Student: The target is nucleoside 2-deoxyribosyltransferase from Lachnospiraceae.

Target sequence: MEKCFVIMPFEKNLDEVYHRLIKPTVEKKGYEVKRSDEIYGNQPIIEDITTEIRTANVLIADVTGKNPNVNYELGYAHALGKEVIIITQDINDIPFDYRHRRAIIYKTTDFDWKDKLEKALSRTLDVVMKK

Starting minibinder: SEEREEREPEVERIGRRFLAVLDRVGRLLERNPDQKALAEEARRIYREFREKMGRFDVDDEEDIRALRRLVRRLVRVQRRLVRADRRRRRRRRQ

In silico complex, binder last:
Amino acid sequence: MEKCFVIMPFEKNLDEVYHRLIKPTVEKKGYEVKRSDEIYGNQPIIEDITTEIRTANVLIADVTGKNPNVNYELGYAHALGKEVIIITQDINDIPFDYRHRRAIIYKTTDFDWKDKLEKALSRTLDVVMKK
Amino acid sequence: SEEREEREPEVERIGRRFLAVLDRVGRLLERNPDQKALAEEARRIYREFREKMGRFDVDDEEDIRALRRLVRRLVRVQRRLVRADRRRRRRRRQ
Repeated sequence: MEKCFVIMPFEKNLDEVYHRLIKPTVEKKGYEVKRSDEIYGNQPIIEDITTEIRTANVLIADVTGKNPNVNYELGYAHALGKEVIIITQDINDIPFDYRHRRAIIYKTTDFDWKDKLEKALSRTLDVVMKK
Repeated sequence: SEEREEREPEVERIGRRFLAVLDRVGRLLERNPDQKALAEEARRIYREFREKMGRFDVDDEEDIRALRRLVRRLVRVQRRLVRADRRRRRRRRQ
């Protein structure tokens, strides 16, 4: 089973985006998906963020708000050569080194934002899966 | 280089260094499951790092120094694990 790991801020409005849209969209494509708050359990440190990033087939990074935890986790994934889909609510939040990469921009103030994000993410995942 | 450091904020570089050390620690712990105290210490350091980073004030030099101290603490855990790993390997050859 292909694995998808999601790097994003743990904020209430983004929790809704993850649970109601990102997770269902990714699961519909056949991925096992986790967010970093879903890896804490009874396991030693080795089933932590570094293991999840290293073993993921694809990552989704939401860089909204320039959250430092998201940014350094993204940098670690990049150094490992991982396939990363960048999403954001604000194009200006994309780190400089990633501004020439394709990113999905979504604005929760648009009346059709859920449909737009779902479709963009689905199309991007289709491209990644054919690799 | 100074140009690369301007493009890659100091805090993000520290975080990447921390995760690289954490990855090495994790691999050593997989080979040395008897080192439960060091595993617990590494877990505590990681929680402290993530919490400090999440409340980080980019303009506060004390926050940067605190993050660097956490990296150094994790490097010390790594060094202790390297020594334990060497002792384990010697015992297996005997």

All structures and binding effects here are computed predictions, not measurements.

Binder R43, on helix 2, rests against target I45. With the swap R43->V, what happens to binding?

Tutor: Predicted binding decreases. No reliable pose emerges, but valine may be too short to reach the target.

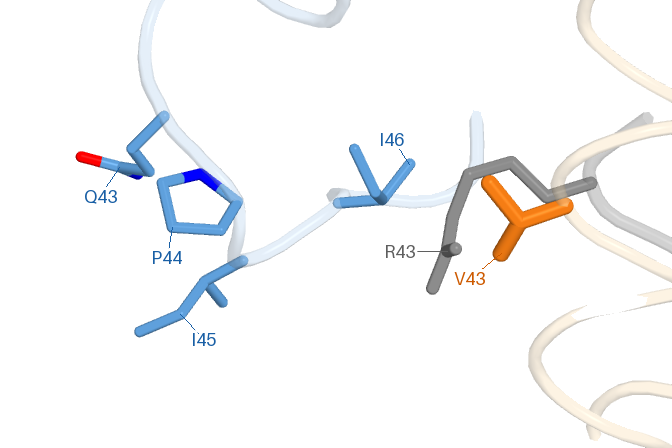
R43->V is shown near target I45 and I46, with the old side chain gray, the new one orange and target residues blue. These views use one predicted model apiece and draw its polar contacts as dashes; some don't hold up in repeat predictions, and the text doesn't count them.

Student: Binder L19, on helix 1, touches target T50, Y72, E73 and Y76; M53, on helix 2, touches target P68, N69 and Y72. Tell me whether L19->G with M53->L affects binding.

Tutor: It seems to: modelled binding weakens, and the pose is uncertain. Losing leucine's bulk could leave a gap, though either swap may contribute.

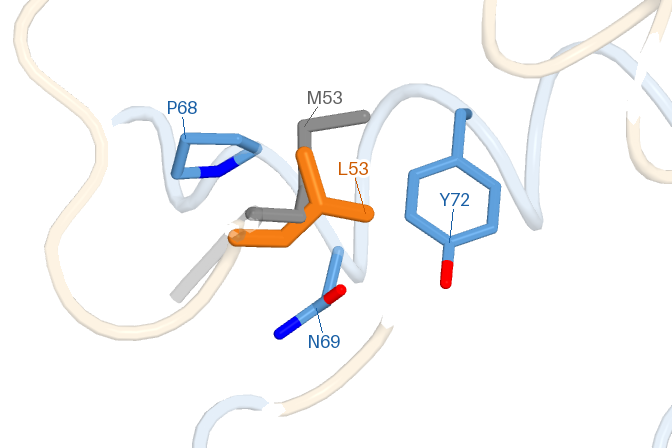
M53->L is overlaid on the earlier pose beside target P68, N69 and Y72.

Student: Binder R16, on helix 1, lies against target G75 and Y76. Gain, loss or no change from R16->V?

Tutor: A large predicted gain, making this the parent sequence. Valine keeps those contacts, while binder D23 gains a hydrogen bond to target T50 and binder R43 meets target I46. A compact hydrophobic group probably fits better over the glycine.

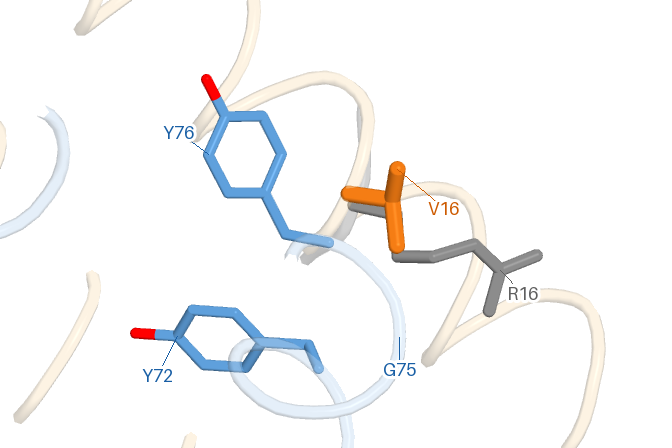
R16->V faces target Y72, G75 and Y76.

Student: Binder R43 now touches target I46. Along helix 2, R50 contacts target N69, hydrogen-bonds to it through its own backbone, and forms a salt bridge with target E73. Does R43->H with R50->Y make the binder stickier?

Tutor: No, it is predicted to be far less sticky. Without a dependable pose, contacts cannot explain why.

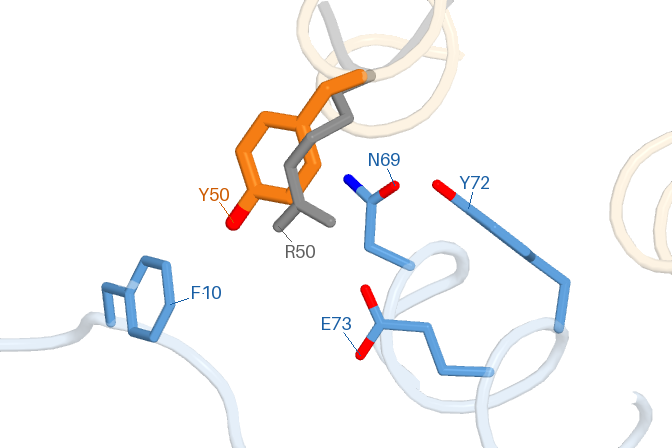
R50->Y is shown with target F10, N69, Y72 and E73.

Student: With those same arginines changed by R43->H and R50->N, does the binder become less sticky?

Tutor: Yes, far less in the prediction, again with no trustworthy pose. Losing positive charge may matter, but both steps include R43->H, so position 50 cannot be singled out.

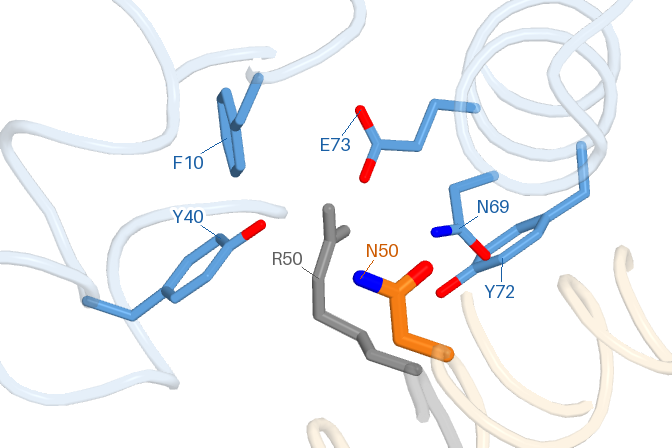
R50->N is shown with target Y40, N69 and E73.

Student: Binder R50 and M53 share target N69 as a neighbor. What happens to binding with R50->M and M53->E?

Tutor: Computed binding decreases sharply. The pose shifts, losing contacts with target I46 and I49 while adding others. Binder M50 finds no stable partner, and E53 touches target N69 but sits near target E73, suggesting charge repulsion.

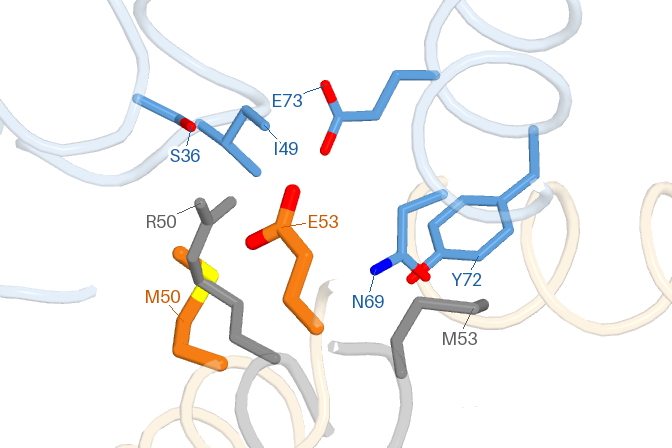
M53->E and R50->M appear near target N69, Y72 and E73, with the old binder overlaid on the new pose.

Student: Tell me whether L19->A affects binding, given that leucine's place among target T50, Y72, E73 and Y76.

Tutor: It seems to: predicted binding weakens greatly, with no reliable pose. Alanine is probably too small to fill the space between those target helices.

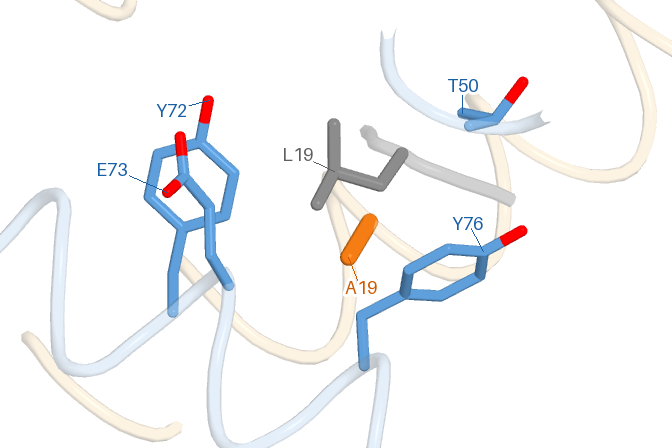
L19->A is shown with target T50, Y72, E73 and Y76.

Student: Gain, loss or no change from R50->I alone, replacing the partner of target N69 and E73?

Tutor: A large predicted loss. Isoleucine leans on target Y40 instead, which apparently cannot compensate for the missing hydrogen bond and salt bridge.

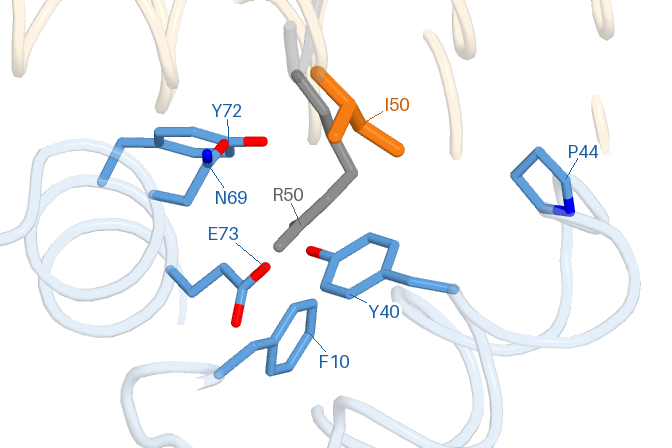
R50->I is shown with target Y40, N69 and E73.

Student: Binder V16 covers target G75 and shares target Y76 with binder L19. Does V16->G with L19->G make the binder stickier?

Tutor: No, it is expected to be much less sticky, and its placement is unclear. Glycines likely remove hydrophobic packing and loosen helix 1.

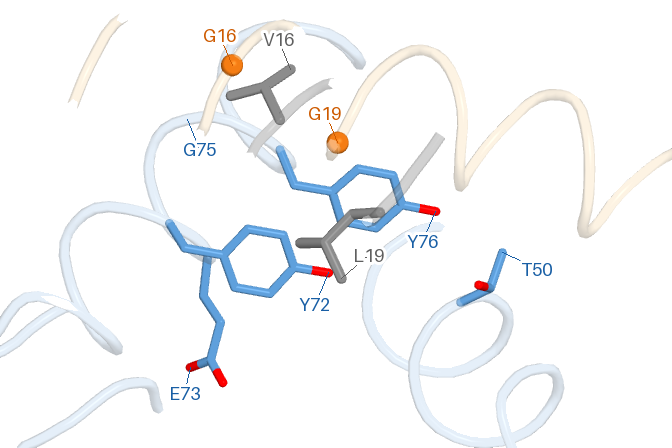
V16->G and L19->G appear with target T50, Y72, G75 and Y76.

Student: Binder E12, on helix 1, only grazes target N71, Y72 and G75. With E12->N, does the binder become less sticky?

Tutor: No, it is predicted to become stickier, and the swap joins the parent sequence. Asparagine nestles against target Y72 and hydrogen-bonds to its backbone. A short, neutral amide seems better suited here than a carboxylate.

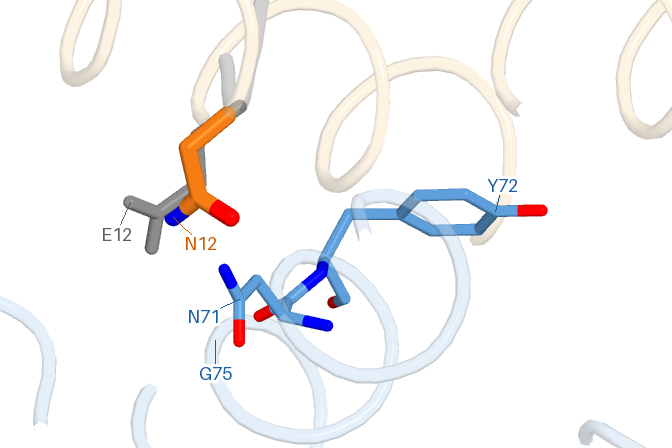
E12->N sits beside target N71, Y72 and G75.

Student: Binder R50 still engages target N69 and E73. What happens to binding with R50->H?

Tutor: Modelled binding decreases. Histidine touches target Y40 and N69, keeping the backbone hydrogen bond and adding another to N69. Being mostly neutral, it may complement target E73 less well.

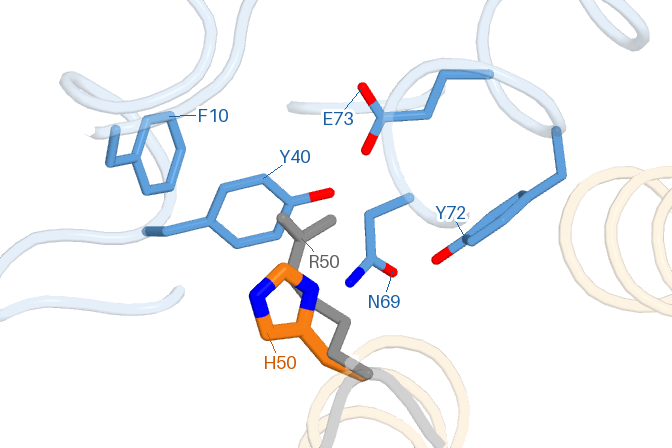
R50->H is shown with target Y40, N69 and E73.

Student: Binder G26, on helix 1, and A39, on helix 2, each just brush target I46. Tell me whether G26->A with A39->F affects binding.

Tutor: It doesn't appear to in the prediction, so the parent sequence stays. Alanine meets target E47 and phenylalanine target I46, but binder L22 and R27 lose contact with target T50 and R54, respectively. These changes may cancel.

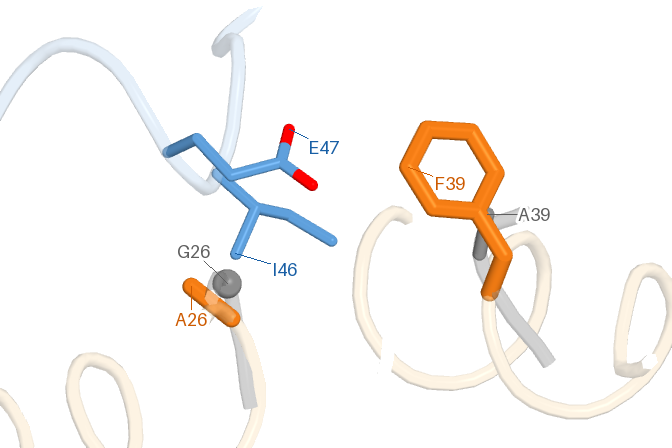
G26->A and A39->F appear beside target I46 and E47.

Student: Binder A20, on helix 1, scarcely reaches target Y76. Gain, loss or no change from A20->F?

Tutor: A predicted gain, carried into the parent sequence. The ring lies against target Y76, A79 and L80, probably burying a hydrophobic patch that alanine leaves exposed.

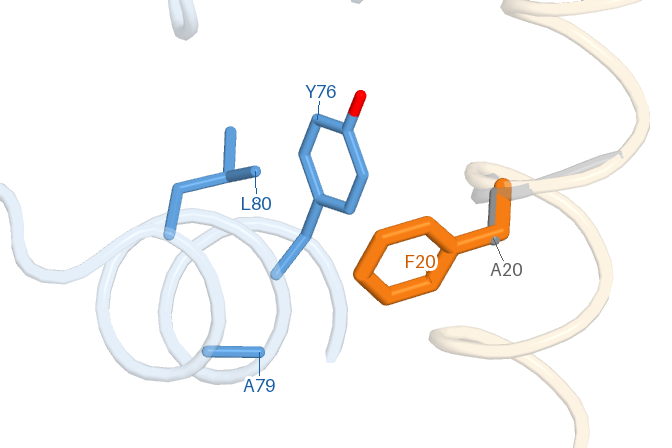
A20->F faces target Y76, A79 and L80.

Student: Binder L19 and M53 retain their contacts around target Y72. Does L19->G with M53->L make this parent sequence stickier?

Tutor: No, it is computed to be far less sticky, with no convincing pose. Binder F20 apparently cannot make up for these swaps.

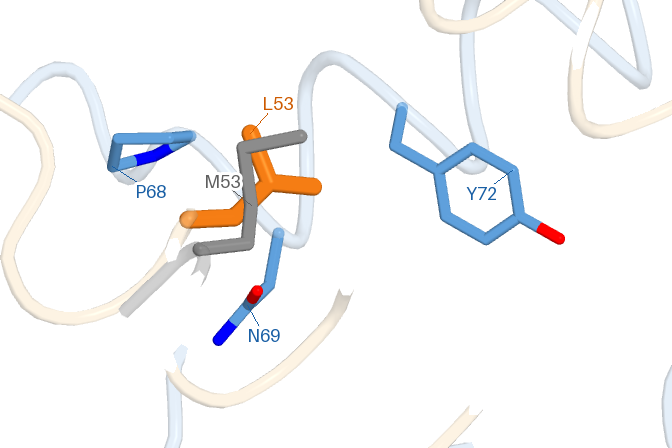
M53->L is shown with target P68, N69 and Y72.

Student: Binder G26 skims target I46 and E47, while binder R50 holds target N69 and E73. With G26->K and R50->V, does the binder become less sticky?

Tutor: Yes, less sticky in the prediction. Lysine touches target I46 and E47 and hydrogen-bonds to T51, but approaches the target's positive R54. Valine meets target Y40 and keeps the backbone hydrogen bond, without the salt bridge. Either charge change could be responsible.

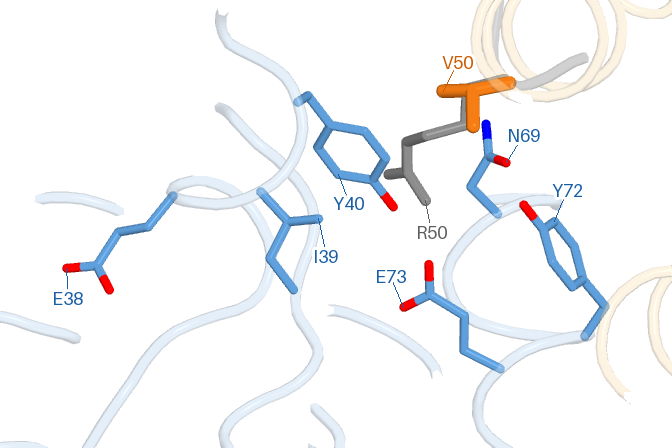
R50->V is shown with target Y40, N69 and E73.

Student: Binder P9, on helix 1, has no lasting target contact, whereas R50 has target N69 and E73. What happens to binding with P9->R and R50->K?

Tutor: Predicted binding increases, and both swaps are kept. The new arginine just brushes target F96 and D97. Lysine retains only the backbone hydrogen bond to target N69, and binder N12 moves its hydrogen bond to the backbone of target N71. These contacts don't readily explain the gain, and neither swap can be credited alone.

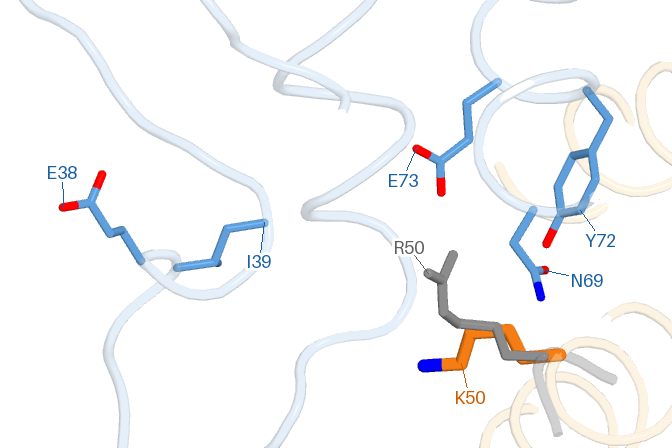
R50->K is shown with target E38, N69 and E73.

Student: Which design comes out best overall?

Tutor: The one carrying P9->R, E12->N, R16->V, A20->F and R50->K. It is predicted to bind far better than the start, with a confidently modelled interface.

Final sequence: SEEREEREREVNRIGVRFLFVLDRVGRLLERNPDQKALAEEARRIYREFKEKMGRFDVDDEEDIRALRRLVRRLVRVQRRLVRADRRRRRRRRQ

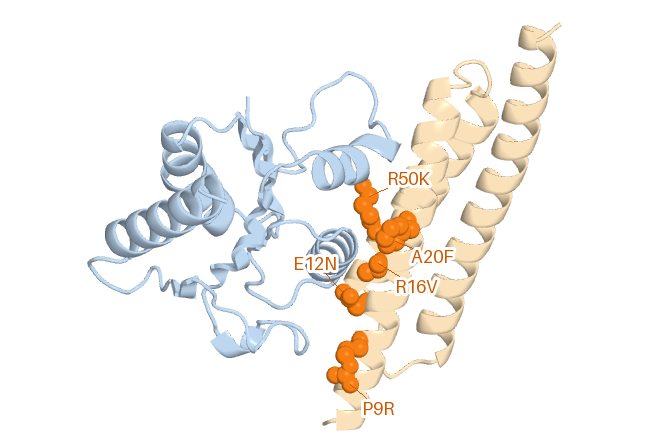
The final complex shows the target in pale blue and the binder in pale orange, with changed side chains as orange spheres.

Student: What does this target want from a binder?

Tutor: The predictions favor a hydrophobic face on helix 1 against the target helix bearing Y72 and Y76: compact valine at 16, leucine at 19 and an aromatic ring at 20. Polar residues flank it, with a neutral amide at 12 and aspartate at 23 pairing with target T50 and R54.

On helix 2, they favor retaining R43 against target I46 and M53 against target P68, N69 and Y72. Position 50 seems to prefer a long, positive side chain, although the final design lacks the salt bridge to target E73.

They argue against shrinking binder L19, valine at 43 and neutral residues at 50. Less certainly, because these swaps come paired, they disfavor glycine at 16 and negative charge at 53.